# A nanobody on the helical face of an ABM domain: design review

## The starting design and how it sits

The target is an ABM domain-containing protein from Mycoplasmopsis, and the binder is a nanobody, a single antibody domain that makes most of its contacts through three loops, CDR1, CDR2 and CDR3. Every structure and every outcome here is computed; nothing has been measured at the bench. Residues are numbered sequentially along each chain, not by an antibody scheme.

Target sequence: MIYAIFRKVKIKLESKSIFEKTVSLWIDEVKKEEYNLSFDGYWVNDNTFIFMERWSTLEKYKKFAKKEEVILQWKSLAKYFSEEIKTYEGNTIC

Starting binder sequence: QVQLQESGGGLVQPGGSLRLSCAASGSIFRSGYSGWYRQTPGNQRELVATIWGGNITGYADSLKGRFTISRENAENTVYLQMNSLKPEDTAIYYCKYRPPIGRRGRIDYWGQGTQVTVSS

Here is the predicted structure of the unmutated complex.
Amino acid sequence: MIYAIFRKVKIKLESKSIFEKTVSLWIDEVKKEEYNLSFDGYWVNDNTFIFMERWSTLEKYKKFAKKEEVILQWKSLAKYFSEEIKTYEGNTIC
Amino acid sequence: QVQLQESGGGLVQPGGSLRLSCAASGSIFRSGYSGWYRQTPGNQRELVATIWGGNITGYADSLKGRFTISRENAENTVYLQMNSLKPEDTAIYYCKYRPPIGRRGRIDYWGQGTQVTVSS
Repeated sequence: MIYAIFRKVKIKLESKSIFEKTVSLWIDEVKKEEYNLSFDGYWVNDNTFIFMERWSTLEKYKKFAKKEEVILQWKSLAKYFSEEIKTYEGNTIC
Repeated sequence: QVQLQESGGGLVQPGGSLRLSCAASGSIFRSGYSGWYRQTPGNQRELVATIWGGNITGYADSLKGRFTISRENAENTVYLQMNSLKPEDTAIYYCKYRPPIGRRGRIDYWGQGTQVTVSS
């Protein structure tokens, strides 16, 4: 039905403020994509941040996510991460 | 419909600087994605720098602060400031523009390229 992505990241303490500003702008850009249904980010504690994305289909998500400029932007954000991203993704039930 | 023209390339010594310009003509929406790419003979184009709406920028890791992308919306122009140039920066530099998503979306426009040569 729809495709959901959940990403859990830990943010370097010294980068928290710049990360929060930067990620907010990135979320706004991704939400302009026609097939993005939602994209939210939130803190679950003082250094752990969650990304939640919903896309109309896996195919539409992959077409966007494979673009070099999108990959580069995620790499730029990853400079603020202190640990590997934990990612879970899949089709929703119904 | 949109035409992109790069300029500002040329021959420069190592350690020098150049500023590339990508001027857009035609009716285009100024927000959206713009990027600079470069290509050496026998290789694929590689992404150098990106600028999105809200002026979010991204850079290839190998550039480590030597290049700065910017956009002047009043002039329909995207710039790449290139400092501390090295011989390995020698390439043809291309700009790319993708308008904001609309009914026809996913139209990528490319410039013709401008040569940058870094040599002593």

The modelled site is mostly helical. It offers a greasy strip (target Leu25, Trp26, Val70 and Leu72) bordered by charge: acidic Glu29, Glu33, Glu34, Glu68 and Glu69, and basic Lys32, Lys67, Lys75 and Lys79.

The binder's CDR2 covers the greasy strip. Trp52 lies against target Trp26, Glu29, Glu69 and Val70 and hydrogen-bonds to Gln73, while Ile56 rests on Leu25, Trp26 and Gln73. Gly53 gives a backbone hydrogen bond to Glu29, and Thr50 and framework Leu47 add contacts around Glu69 and Leu72. From CDR1, Tyr33 also lies against Glu69. In CDR3, Lys96 and Arg98 form salt bridges with Glu69, and Ile101 sits on Glu33 and Glu34. Framework Asp61 pairs with Lys79 at the edge. This is the first running best.

## The CDR2 glycines and the CDR1 tyrosine

The first design carries G53Y, in CDR2. The predicted outcome of G53Y for engagement of the target is a large loss. Gly53 has no side chain and meets target Glu29 through its backbone. With tyrosine there, the model settles on no reliable placement, so the new contacts cannot be read. A likely reason is bulk: a large ring now occupies a spot where the binder had only backbone. The starting design remains the running best.

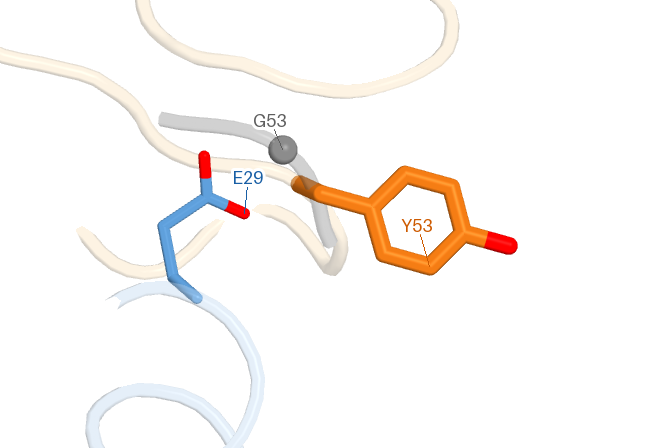
Close-up of G53Y, with the old side chain in gray, the new one in orange and target Glu29 in blue. Only one of the repeated predictions is pictured each time, with dashes for its possible hydrogen bonds; some don't hold up in repeat predictions, and the text doesn't count them.

The next design carries G58P, at the far end of CDR2. It seems, from the model, that the G58P variant binds the target far less strongly than the running best. Gly58 only grazes target Leu72, Gln73 and Ser76, so little direct contact is at stake. The proline variant has no dependable predicted pose. Proline is much more rigid than glycine, and that stiffness may disturb the loop. The edit is not carried forward.

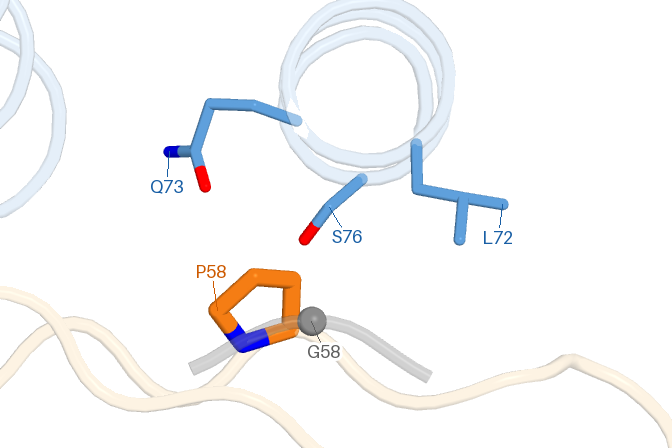
Close-up of G58P beside target Leu72, Gln73 and Ser76.

Two edits come together in the next design: Y33S in CDR1 and G53L in CDR2. Computed scoring of Y33S with G53L against the target places it far below the running best. Before the change, Tyr33 lies against target Glu69 and Gly53 holds Glu29 through its backbone. Afterward the model offers no trustworthy arrangement for either. Serine is much smaller than tyrosine and leucine much bulkier than glycine, so either edit could plausibly hurt, and this design cannot separate them. The running best is unchanged.

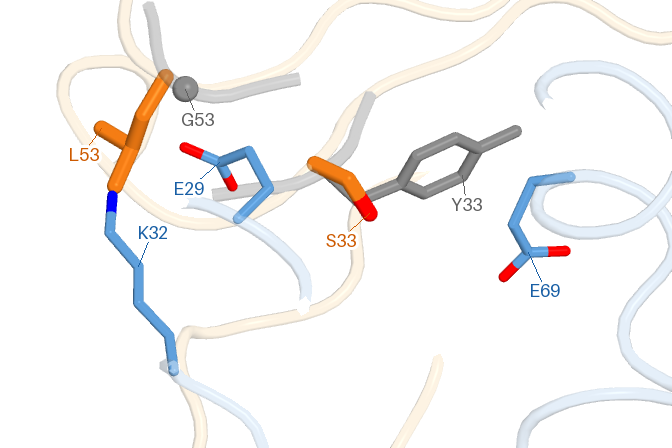
Close-up of Y33S and G53L, the variant laid onto the earlier design's pose, with target Glu29, Lys32 and Glu69.

## The edge of CDR2 and the base of CDR3

The next design pairs Y59L, late in CDR2, with R98H in CDR3. Try Y59L with R98H, and binding to the target drops, per model. Residue 59 brushes target Leu72 and Ser76 both before and after. Arg98 starts with a salt bridge to Glu69, despite sitting near the like-charged Lys67; His98 loses that bridge and only skims Lys67. Elsewhere, binder Tyr37 gains a hydrogen bond to Glu69 while Trp52 loses its own to Gln73. Histidine usually carries less positive charge than arginine, which probably weakens the pull toward Glu69, but the two edits are not isolated from each other. Neither is kept.

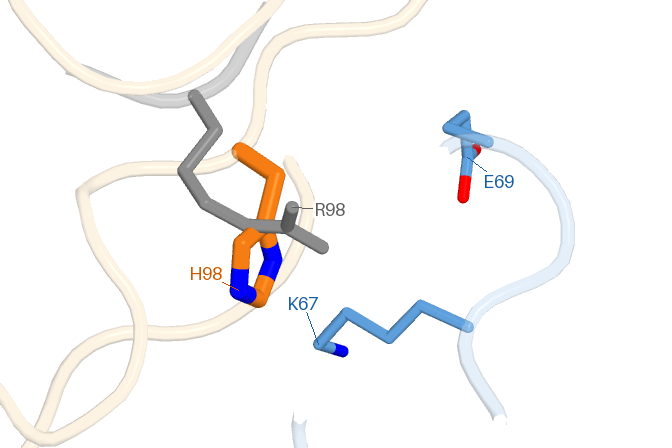
Close-up of R98H with target Lys67 and Glu69.

## The aromatic and aliphatic core of CDR2

The next design carries W52T, in the middle of CDR2. The predicted outcome of W52T for engagement of the target is a large loss. Trp52 is the broadest single contact in the interface, spread over target Trp26, Glu29, Glu69 and Val70, with a hydrogen bond to Gln73. The threonine version yields no pose the model can stand behind. Threonine is small and has no aromatic ring, so it presumably cannot cover the same greasy surface. Trp52 stays.

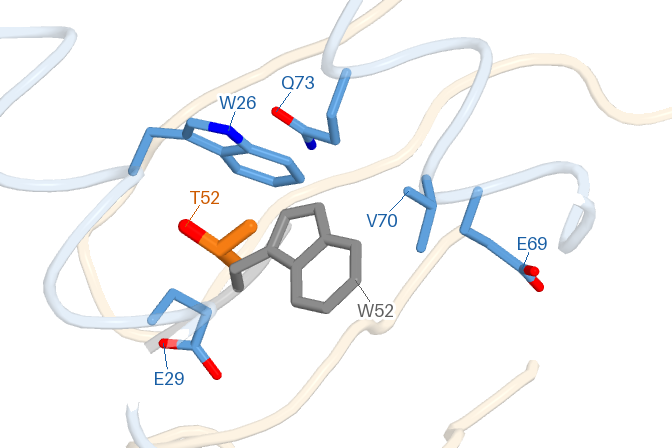
Close-up of W52T with target Trp26, Glu29, Glu69, Val70 and Gln73.

The next design carries I56L, a few residues further along CDR2. It seems, in the model, that the I56L variant binds the target more strongly than the running best. Both isoleucine and leucine rest on target Leu25, Trp26 and Gln73, and both are greasy side chains of the same size that suit this strip. The listed contacts are the same, so they do not explain the gain. I56L is carried forward, and the design bearing it becomes the running best.

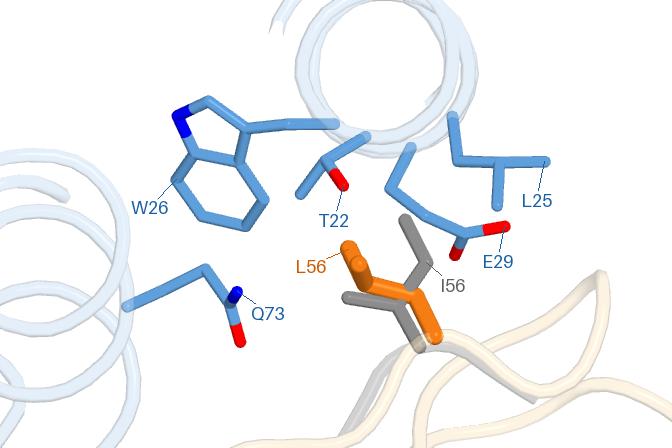
Close-up of I56L with target Thr22, Leu25, Trp26, Glu29 and Gln73.

## CDR1 again, and the outer reach of CDR3

The next design carries Y33K, in CDR1. Computed scoring of Y33K against the target places it far below the running best. Tyr33 lies against target Glu69; Lys33 leaves that residue and makes only a marginal contact with Glu33. A positive charge near acidic residues sounds attractive, yet here it forms no salt bridge, and that may be why it fails to repay the lost contact. Tyr33 is retained for now.

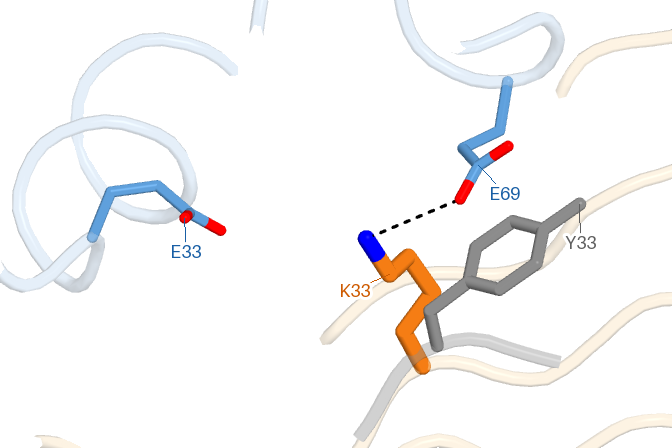
Close-up of Y33K with target Glu33 and Glu69.

The next design carries R106H, late in CDR3. Try R106H, and binding to the target holds steady, per model. Arg106 forms a salt bridge with target Glu33, and His106 has no lasting contact with the target at all. Losing a charge pair without a predicted penalty suggests that this one contributes little. The running best keeps Arg106.

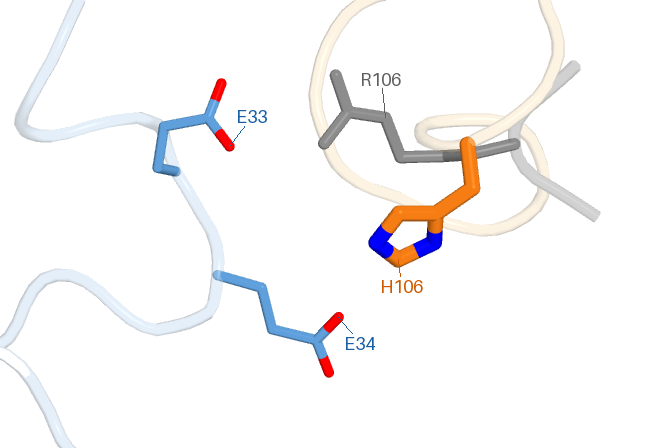
Close-up of R106H with target Glu33 and Glu34.

The next design carries I101T, near the tip of CDR3. The predicted outcome of I101T for engagement of the target is essentially no change. Ile101 sits against target Glu33 and Glu34, whereas Thr101 keeps no steady contact. A greasy side chain beside two acidic ones is not an obvious match, so its contact may be worth little. Ile101 remains in the running best.

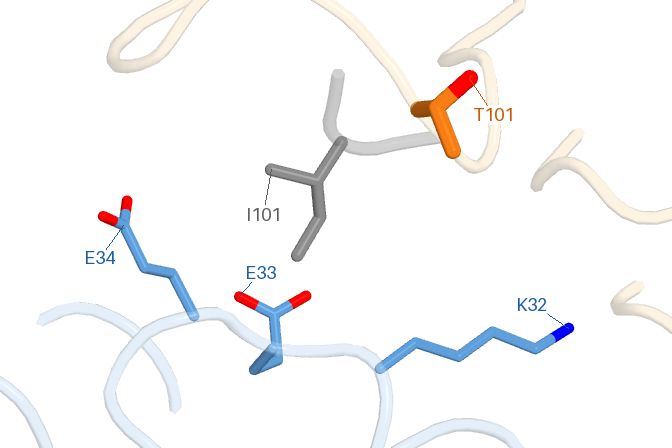
Close-up of I101T with target Lys32, Glu33 and Glu34.

## The CDR2 helix contact, revisited

The next design carries G58A, at the position where proline was tried earlier. It seems, by prediction, that the G58A variant binds the target more strongly than the running best. Gly58 merely grazes target Leu72, Gln73 and Ser76; Ala58 settles firmly against Leu72 and Gln73. The added methyl group is small and nonpolar, which plausibly suits Leu72 without the rigidity of proline. G58A is carried forward alongside I56L.

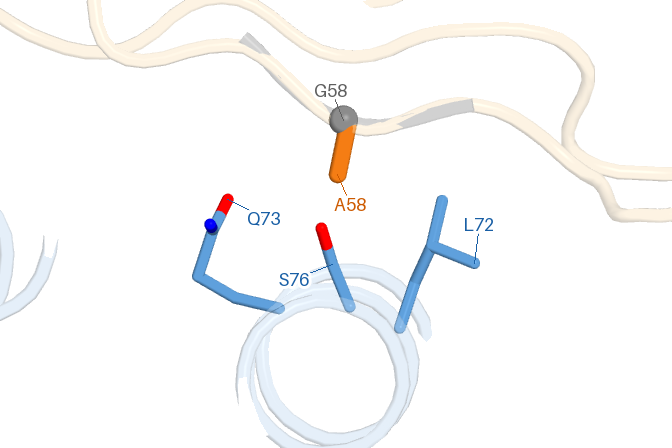
Close-up of G58A with target Leu72, Gln73 and Ser76.

The next design carries L56W, on the greasy strip. Computed scoring of L56W against the target places it far below the running best. Leu56 rests on target Leu25, Trp26 and Gln73; for Trp56 the model finds no placement it can support. Tryptophan is greasy too, but much larger than leucine, and the space here may not admit it. Leu56 stays.

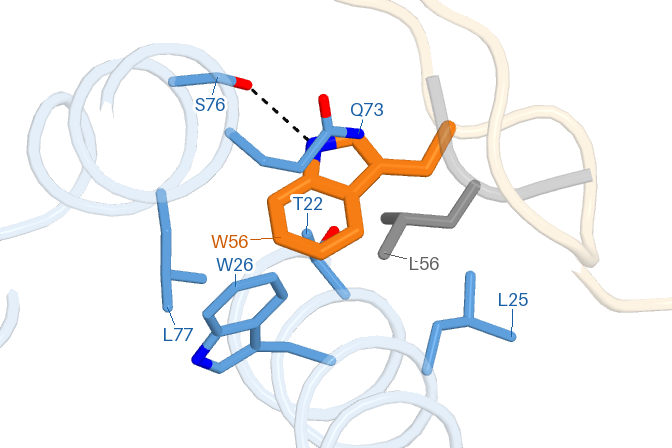
Close-up of L56W with target Thr22, Leu25, Trp26, Gln73, Ser76 and Leu77.

## The CDR3 stem and the Glu69 contact

The next design carries I107D, toward the end of CDR3. Try I107D, and binding to the target stays level, per model. Neither isoleucine nor aspartate has a steady contact with the target here, which fits the flat result. The running best keeps Ile107.

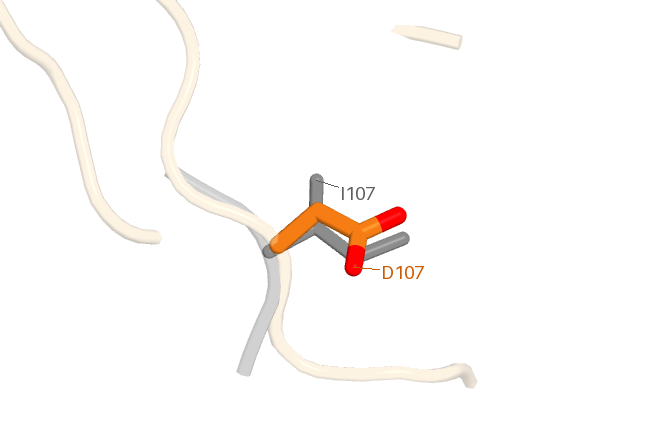
Close-up of I107D, where no target residue is close enough to be drawn.

The next design joins Y33P in CDR1 with G102A in CDR3. The predicted outcome of Y33P with G102A for engagement of the target is an improvement. Pro33 still lies against target Glu69, as Tyr33 did, and Ala102 lightly meets Glu34, where Gly102 had no steady contact. Nearby, Ser31 now rests on Lys32, Gly32 gives a backbone hydrogen bond to Glu29, and Tyr37 hydrogen-bonds to Glu69. In exchange, Arg98 loses its salt bridge with Glu69 and Arg106 loses its own with Glu33. The added CDR1 contacts may outweigh the lost charge pairs, but the credit cannot be divided between the edits. Both are carried forward.

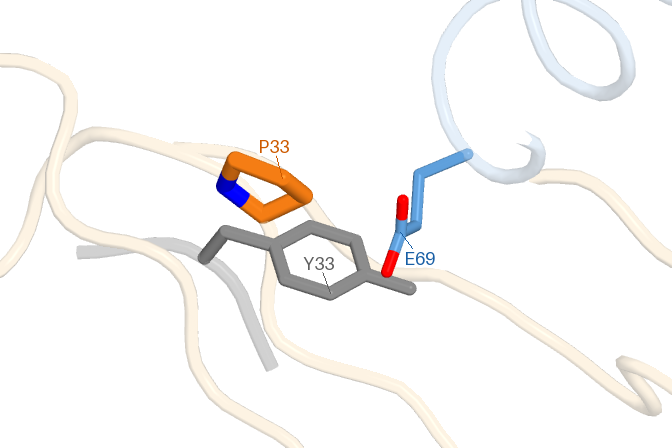
Close-up of Y33P with target Glu69.

## The CDR2 turn and the CDR3 proline

The next design carries G54D, in the CDR2 turn. It seems, from the model, that the G54D variant binds the target far less strongly than the running best. Gly54 just reaches target Leu25; Asp54 has no steady contact. The damage extends further: the backbone hydrogen bonds from Gly32 and Gly53 to Glu29 disappear, as does Trp52's hydrogen bond to Gln73, and Arg106 ends up near the like-charged Lys67. A charged side chain is a poor partner for a greasy leucine, which may contribute. Gly54 stays.

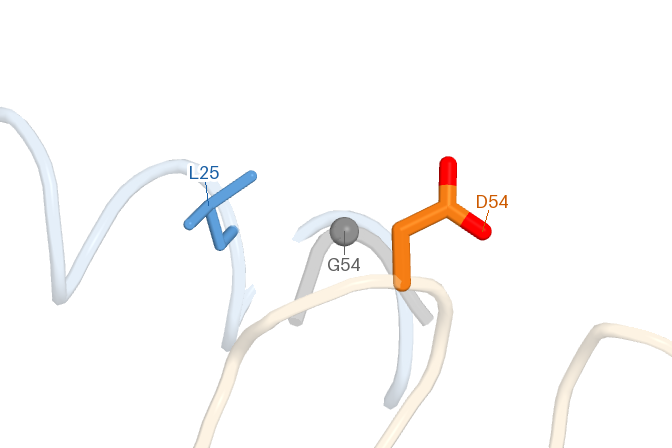
Close-up of G54D with target Leu25.

The next design carries P100N, in CDR3. Computed scoring of P100N against the target places it far below the running best. Pro100 lies against target Lys32 and Glu33 and shares a backbone-to-backbone hydrogen bond with Glu34. Asn100 keeps only Lys32. Arg98 and Arg106 regain salt bridges, with Glu69 and Glu33, but the CDR1 contacts from Ser31 and Gly32 vanish, and Lys96 no longer lies along Glu69. The recovered charge pairs evidently do not compensate in the model. Pro100 stays.

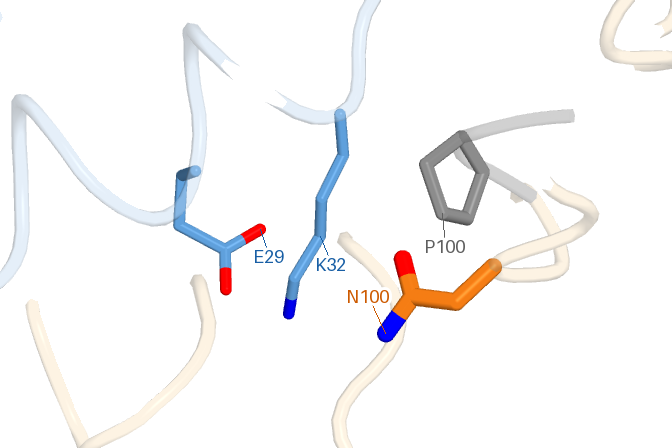
Close-up of P100N, the earlier binder laid onto the new pose, with target Glu29 and Lys32.

The next design carries T57S, in CDR2. Try T57S, and binding to the target is unchanged, per model. Residue 57 gives a backbone hydrogen bond to target Gln73 before and after. Serine is slightly smaller but keeps the hydroxyl, and the key contact does not depend on the side chain. Thr57 stays in the running best.

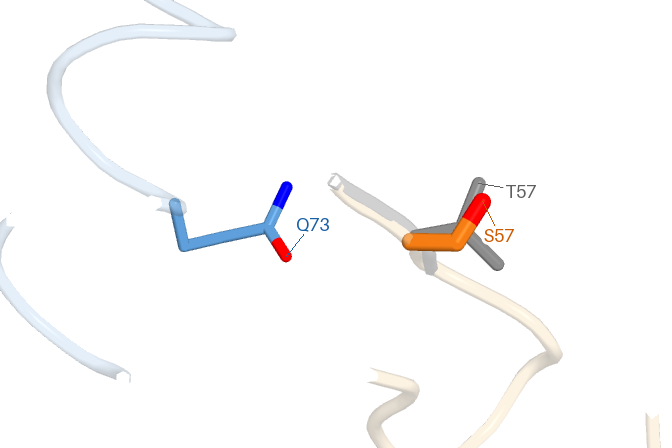
Close-up of T57S with target Gln73.

## The overall best, and what this target wants

The overall best is the design carrying I56L, G58A, Y33P and G102A, predicted to bind far more strongly than the starting design.

Final binder sequence: QVQLQESGGGLVQPGGSLRLSCAASGSIFRSGPSGWYRQTPGNQRELVATIWGGNLTAYADSLKGRFTISRENAENTVYLQMNSLKPEDTAIYYCKYRPPIARRGRIDYWGQGTQVTVSS

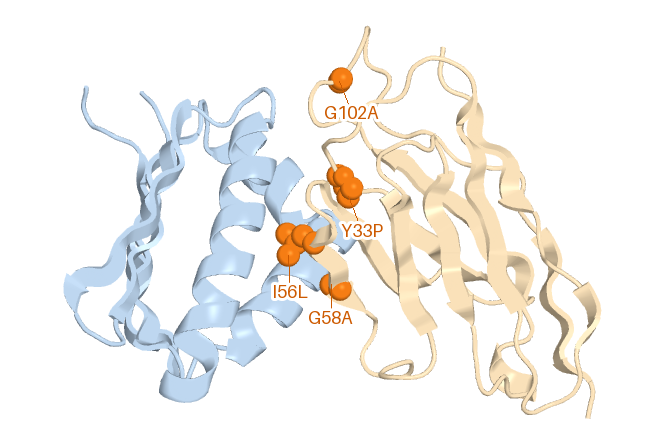
The whole final complex, target in pale blue and binder in pale orange, with the side chains that differ from the start as orange spheres.

The predictions favor a binder that covers the greasy strip with CDR2. Position 52 calls for a broad aromatic: tryptophan spans Trp26 to Val70, and threonine fares far worse. Position 56 wants a medium-sized aliphatic, with leucine ahead of isoleucine and tryptophan apparently too large. Position 58 favors a small nonpolar residue, alanine over glycine, and disfavors proline.

Glycine looks best kept at 53 and 54. Tyrosine at 53 is heavily penalized, leucine there fails in company with Y33S, and aspartate at 54 costs contacts well beyond its own position.

At 33, the predictions favor a residue that stays against Glu69 without needing a charge. Proline does so in the best design, though its share of the gain is tied up with G102A; lysine loses the contact and fares far worse. In CDR3, proline at 100 is worth protecting, since asparagine there is strongly disfavored.

Charge deserves restraint. The target's glutamates invite basic residues, and Lys96 and Arg98 do pair with Glu69 and Glu33 in the final model. Yet losing the Arg106 pair costs nothing noticeable, and the case for arginine at 98 rests on a design that also changed Tyr59. Positions 57, 101, 106 and 107 tolerate the single edits tried, which makes them reasonable places to adjust other properties while leaving the CDR2 core intact.